# Sequence changes in a minibinder against a DUF551 domain-containing protein

The target was a DUF551 domain-containing protein from a Magnetococcales bacterium.

Target sequence: MTQTEQSFKKKTLSELSKQFESWGFTDIRTPHLPEKHLPTRTVSGFHPDMTFKKHNVLFIVEVVSGGVLENDGNFDKWLVYSDRAKDVKGCFWILVPEGCKVEFVSKINDLYINASVHEL

Starting binder sequence: MTEKEKKELLEEFKKIYIKMFNLSEEEAKKYRFSLEVRGNFLYLVVSLKGSDKPEFEEPVYELQ

Structure prediction before any mutation:
Amino acid sequence: MTQTEQSFKKKTLSELSKQFESWGFTDIRTPHLPEKHLPTRTVSGFHPDMTFKKHNVLFIVEVVSGGVLENDGNFDKWLVYSDRAKDVKGCFWILVPEGCKVEFVSKINDLYINASVHEL
Amino acid sequence: MTEKEKKELLEEFKKIYIKMFNLSEEEAKKYRFSLEVRGNFLYLVVSLKGSDKPEFEEPVYELQ
Repeated sequence: MTQTEQSFKKKTLSELSKQFESWGFTDIRTPHLPEKHLPTRTVSGFHPDMTFKKHNVLFIVEVVSGGVLENDGNFDKWLVYSDRAKDVKGCFWILVPEGCKVEFVSKINDLYINASVHEL
Repeated sequence: MTEKEKKELLEEFKKIYIKMFNLSEEEAKKYRFSLEVRGNFLYLVVSLKGSDKPEFEEPVYELQ
């Protein structure tokens, strides 16, 4: 992962964790903010960018800075996260740059990845 | 879960949804929000008024 991508994830997840805490989400975990949060638990050897819970429902979250082409190496692990969310009756959310929602929804539908796509 | 508790849960997740999708007050009025029991979970279901297909349906509460 590049230094630019590391900086993007740290900044974005720092802001998101505060927002999710304000909404009452608990057990927030992320490997990108080790000074504040425990790392996420692995899902088939991968570490999601963030996980949290509310009312005993698990939420798995991924954040990206680029479009579909820049993320072609990530869809395999997103399928894994999709399957885990389905198995435990949780949620998988992919947070994408403004303007990218339609292309990501199209791509994940083509790959049978069940996720809710939200623009940052 | 009582009817009062269901209403409170629905209002809580409606507020979260509005924030997550950056909806204005006017945009939010275009949607119907409900809770549906599916297995051992309550699902938040969100549809545009007049639409048969939900735009969002996710588990939000595990029934005990």

All structures and outcomes described here were predicted by a model, and none was measured experimentally.

## Binder strands 2 and 3

The variant F41I/E62R underperformed the starting design in silico. Binder F41, on strand 2, had rested against target V57 and K89. Binder E62, on strand 3, had formed a backbone-to-backbone hydrogen bond with target H55 and had both touched and hydrogen-bonded to target N56. The variant could not be placed reliably on the target, and the effects of the two changes could not be separated.

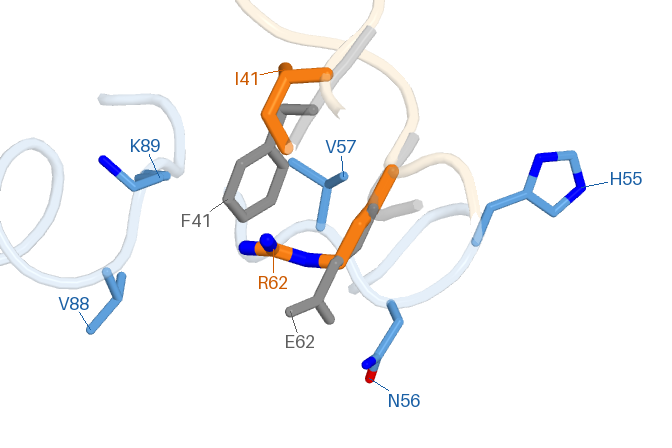
Binder changes F41I/E62R near target H55, N56, V57 and K89, with old side chains in gray, new ones in orange and target residues in blue. Only one of the repeated predictions is pictured each time, with dashes for its possible hydrogen bonds; the text counts only contacts that most of the models share.

Y61I also underperformed, leaving the starting design as the current lead. The tyrosine, on binder strand 3, had lain against target H55, whereas the isoleucine variant had no dependable binding mode. A side chain that branches close to the backbone may have fitted poorly beside the histidine.

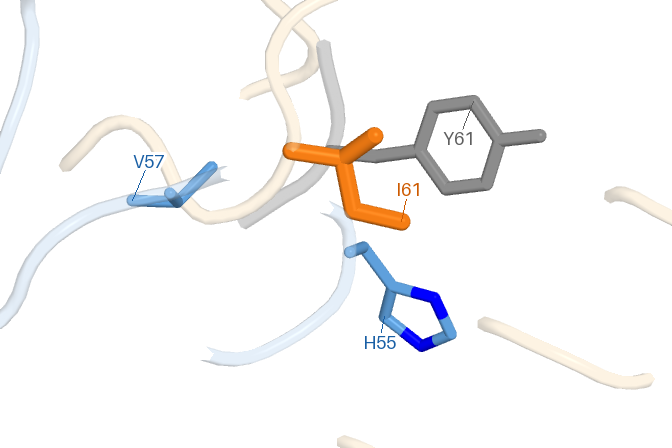
Y61I overlaid on the earlier design's pose, with target H55 and V57.

## The end of binder helix 1 and the strand contacts

F21N outperformed the starting design by a wide margin in silico and became the current lead. At the end of binder helix 1, the phenylalanine had packed against target H118. The asparagine hydrogen-bonded to that histidine instead, and binder F56 gained a contact with target S116. Histidine ring nitrogens can donate or accept hydrogen bonds, so a compact amide was plausibly a better partner than a bulky nonpolar ring.

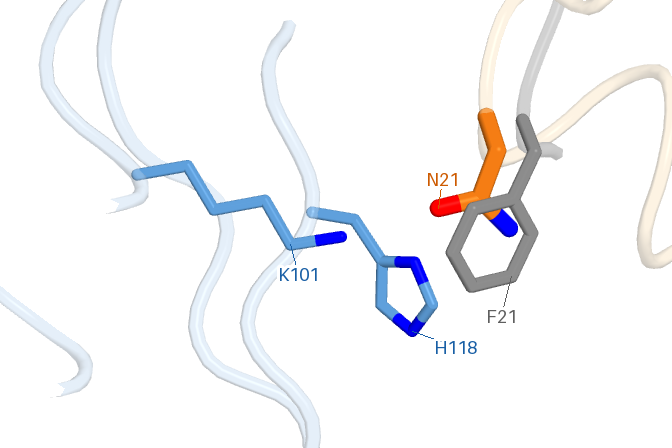
F21N beside target K101 and H118.

Against this new lead, N22L/F41W underperformed severely. Binder N22, in the loop after helix 1, had only grazed target E119 and L120, while binder F41 had met target V57 and K89. The model found no convincing arrangement for the complex. The larger indole may have crowded its site, or leucine may have suited the loop poorly, but neither change was tested alone.

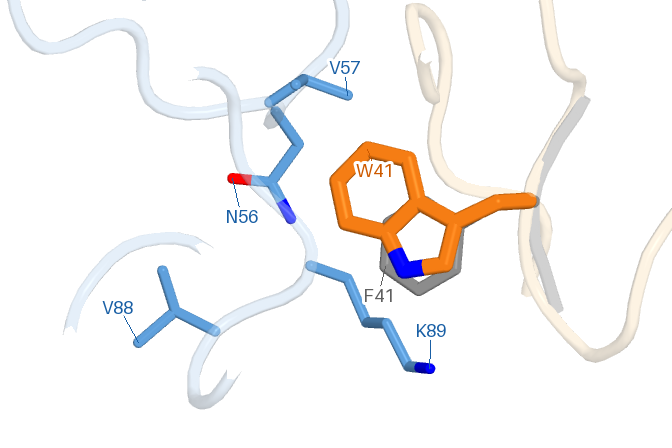
F41W superimposed on the earlier design's pose, with target N56, V57, V88 and K89.

The strand 3 variant P59I/V60S greatly underperformed the current lead. Binder P59 had nestled against target V57, K89, G90 and C91, whereas binder V60 had made only marginal contact with target K54, H55 and V57. The variant's position on the target was uncertain. Loss of the compact proline ring was a plausible cause, although exchanging valine for serine could also have destabilized the strand.

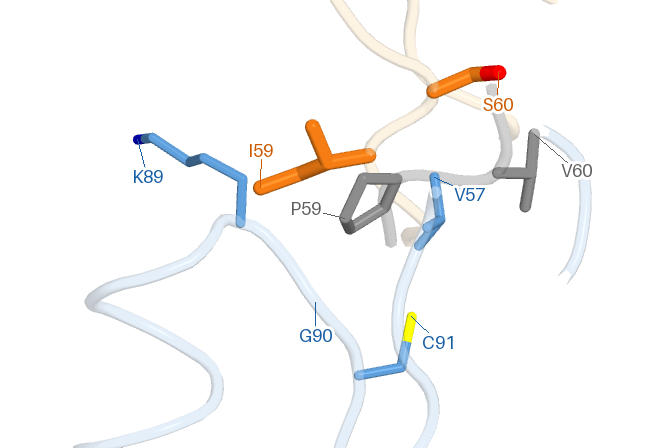
P59I/V60S overlaid on the earlier design's pose, with target V57, K89, G90 and C91.

With K19E/E62Y, the design underperformed by a large margin. Binder K19, on helix 1, had leaned on target W23, and binder E62 had engaged target H55 and N56. No trustworthy pose emerged to show new contacts. A long, positively charged lysine generally suits an indole face better than glutamate does, but the change at position 62 could equally have been responsible.

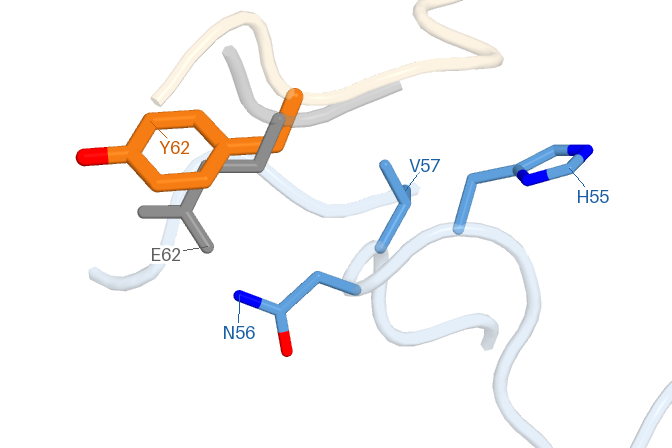
E62Y near target H55, N56 and V57.

E62F, made alone, markedly underperformed in silico. The current lead had hydrogen bonds from binder E62 to target N56 and the H55 backbone, while the variant could not be confidently positioned. Phenylalanine can still make backbone hydrogen bonds, so the result pointed to the side chain: this polar target loop probably suited glutamate better than an aromatic ring.

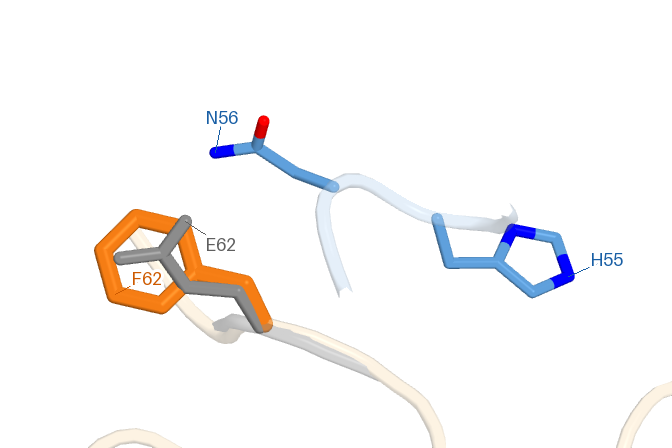
E62F superimposed on the earlier design's pose, with target H55 and N56.

The change N21L strongly underperformed the current lead. Where the asparagine had hydrogen-bonded to target H118, leucine scarcely reached it. Packing was also lost between binder F56 and target S116, and between binder E62 and target N56. Leucine is fairly close to asparagine in shape, which suggested that the advantage over phenylalanine came from the polar amide and not simply from smaller size.

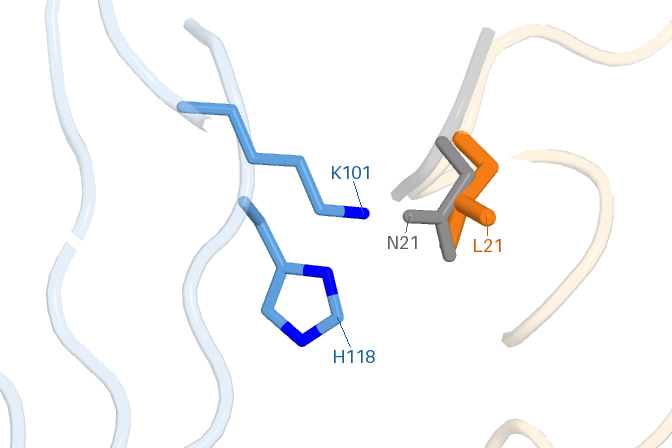
N21L beside target K101 and H118.

## Binder strand 1

Y31K substantially outperformed the current lead in silico and was carried forward with F21N. Neither tyrosine nor lysine at this strand 1 position made a persistent contact with the target, so the contacts did not explain the gain. An indirect effect on the binder's own fold or surface charge remained possible.

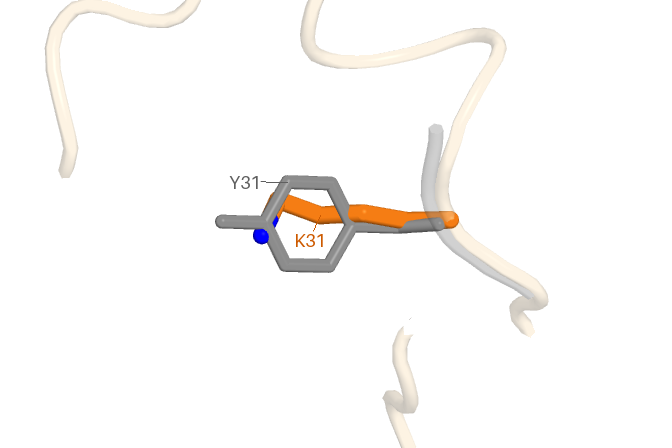
Y31K on the binder, with no target residue near enough to be drawn.

## The target's aromatic patch and its surroundings

Built on the F21N/Y31K lead, I16M/P59I underperformed heavily. Binder I16, on helix 1, had contacted target W23 and F25, and binder P59 had sat against target V57, G90 and C91. The modelled complex was too uncertain to assign new contacts. Both variants containing P59I thus fared poorly, consistent with a preference for proline, though each carried a second change.

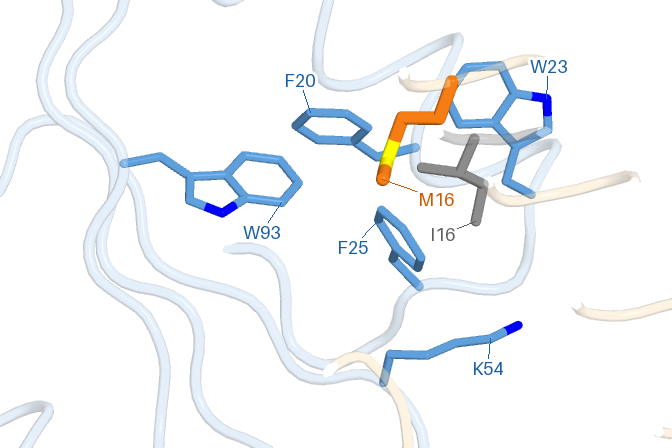
I16M among target F20, W23, F25, K54 and W93.

F13W/N22K outperformed the current lead in silico, and both changes were kept. In that lead, binder F13 on helix 1 had packed only against target K54. Tryptophan retained this contact and also reached target F25, F59 and W93. In the binder loop, N22 had merely brushed target E119, whereas K22 hydrogen-bonded to the backbone of target L120. Contacts of binder L9 with target H55 and of binder M20 with target F20 disappeared. Broader aromatic packing, the new hydrogen bond or both may have outweighed those losses.

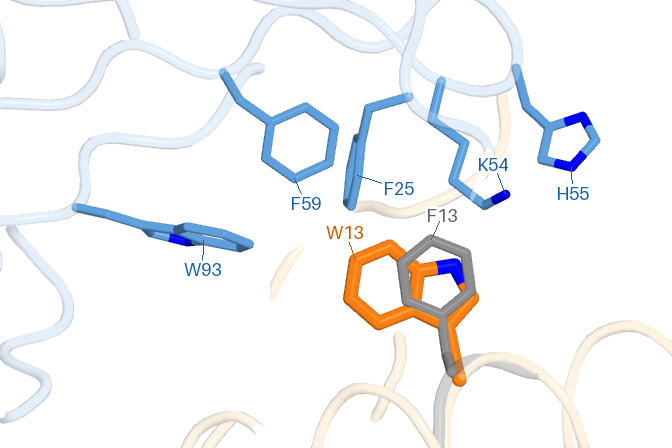
F13W among target F25, K54, H55, F59 and W93.

Introducing M20Y gave a variant that greatly underperformed the updated lead. Binder M20, on helix 1, had fitted against target W23, W93 and H118, but with tyrosine no reliable complex was predicted. A flexible methionine can adapt to the space between rings, which a rigid, wider tyrosine perhaps could not.

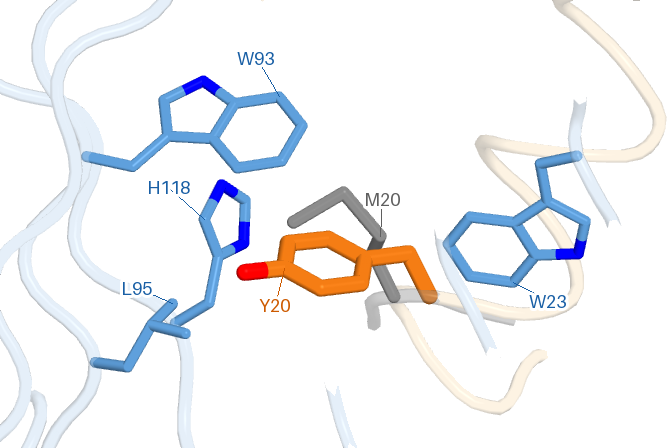
M20Y near target W23, W93, L95 and H118.

On binder strand 3, E58G/Y61I underperformed by a wide margin. Binder E58 had packed against target C91 and hydrogen-bonded to target W93 and S116, while glycine kept only a faint contact with C91. Binder I61 still touched target H55, as the tyrosine had. The lost hydrogen bonds and a more flexible strand offered a likely explanation, but Y61I had underperformed alone in the starting design and may have contributed.

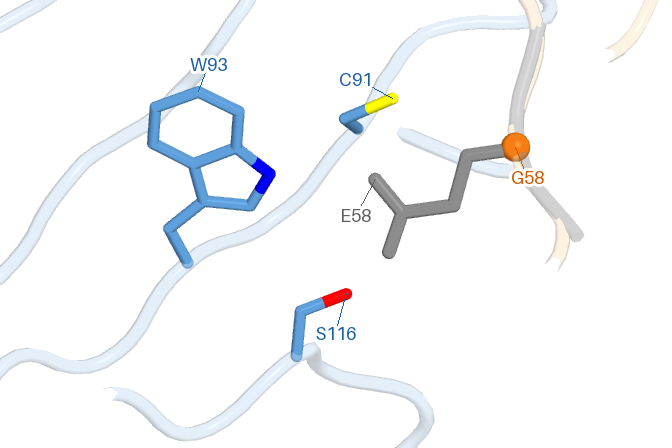
E58G beside target C91, W93 and S116.

M20E severely underperformed the current lead in silico. The methionine had packed against target W23, W93 and H118, whereas the glutamate variant lacked a well-defined placement. Burying a carboxylate among these rings would probably be costly. Together with M20Y, this suggested that the site preferred a side chain both nonpolar and flexible.

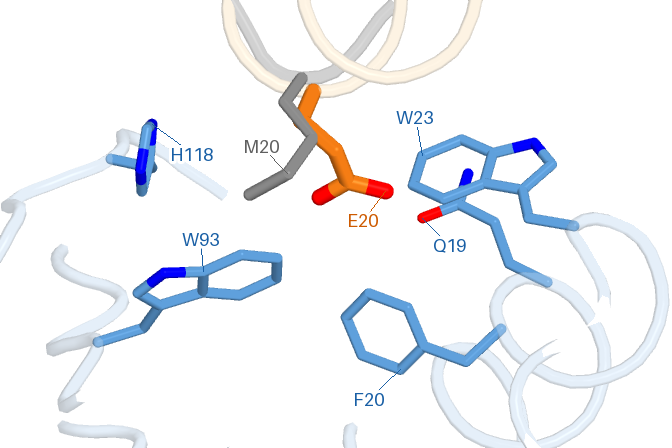
M20E overlaid on the earlier design's pose, with target F20, W23, W93 and H118.

The helix 1 pair I16F/K19R also underperformed by a large margin. Binder I16 had touched only target W23 in the current lead, while phenylalanine reached target F20, W23, F25 and W93. Arginine preserved the contact of binder K19 with target W23. However, binder W13 lost its packing against target K54, and binder M20 no longer met target W23. The added ring may have displaced its neighbours, although a cost from arginine could not be excluded. Wider contact at one position did not ensure a better design.

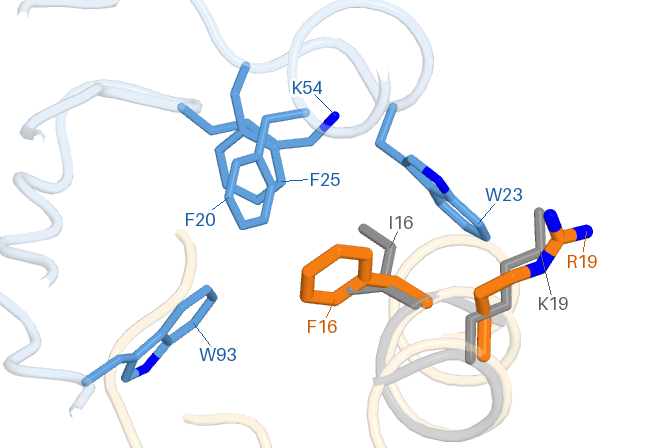
I16F/K19R among target F20, W23, F25, K54 and W93.

## The target loop at H55 and N56

Y61A performed about level with the current lead in silico and was not adopted. Alanine contacted target H55 as the tyrosine had, although binder E62 lost its packing against target N56. The aromatic ring therefore appeared dispensable in this lead. The earlier result with Y61I may have reflected isoleucine's branched shape or the different sequence in which it was tested.

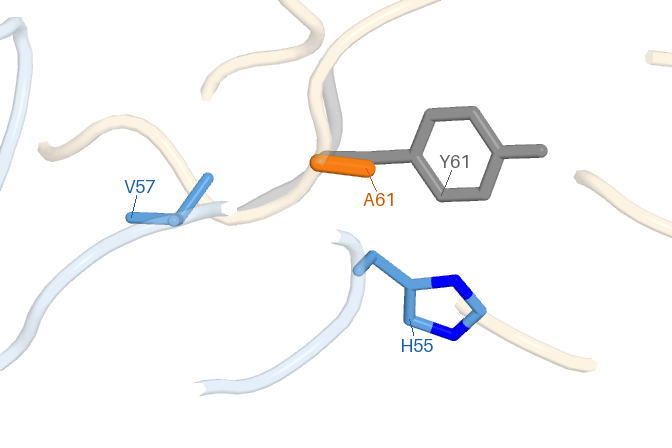
Y61A beside target H55 and V57.

## The whole interface

The best design carried F13W/F21N/N22K/Y31K and far outperformed the starting design in silico, with a confidently predicted interface.

Final binder sequence: MTEKEKKELLEEWKKIYIKMNKLSEEEAKKKRFSLEVRGNFLYLVVSLKGSDKPEFEEPVYELQ

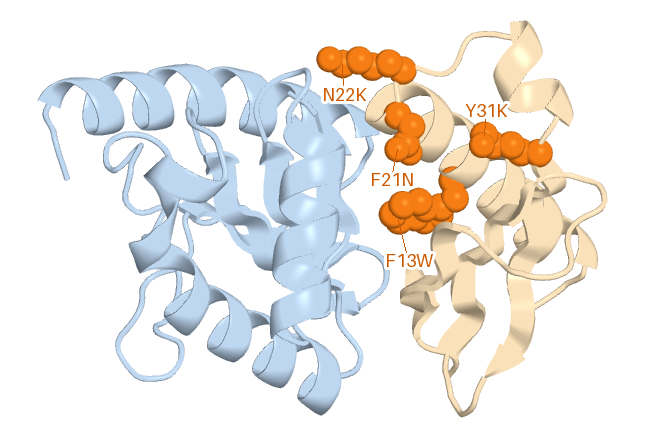
The final complex, with the target in pale blue, the binder in pale orange and the side chains changed by F13W/F21N/N22K/Y31K as orange spheres.

The predictions favored a binder helix that covered the target's aromatic patch without crowding it. Binder W13 spanned target F25, K54, F59 and W93, binder I16 and K19 lay against target W23, and the flexible, nonpolar binder M20 met target W23, W93 and H118. Polar partners bordered this patch. The best supported was the small amide of binder N21, hydrogen-bonded to target H118. Binder E12 formed a salt bridge with target K54, and binder K22, tested only together with W13, bonded to the backbone of target L120.

On the strands, the favored design kept binder F41 against target V57 and K89, and the compact binder P59 against target V57, G90 and C91. Binder glutamates supplied hydrogen bonds, E58 to target W93 and S116 and E62 to target N56 and the H55 backbone. Binder position 61 tolerated alanine, and lysine was preferred to tyrosine at position 31, away from the interface.

Among single changes to the binder, the predictions disfavored tyrosine or glutamate at 20, hydrophobic residues at 21, phenylalanine at 62 and, in the starting design, isoleucine at 61. Replacing binder I16, K19, F41, E58 or P59 was also disfavored, though only on the evidence of paired changes.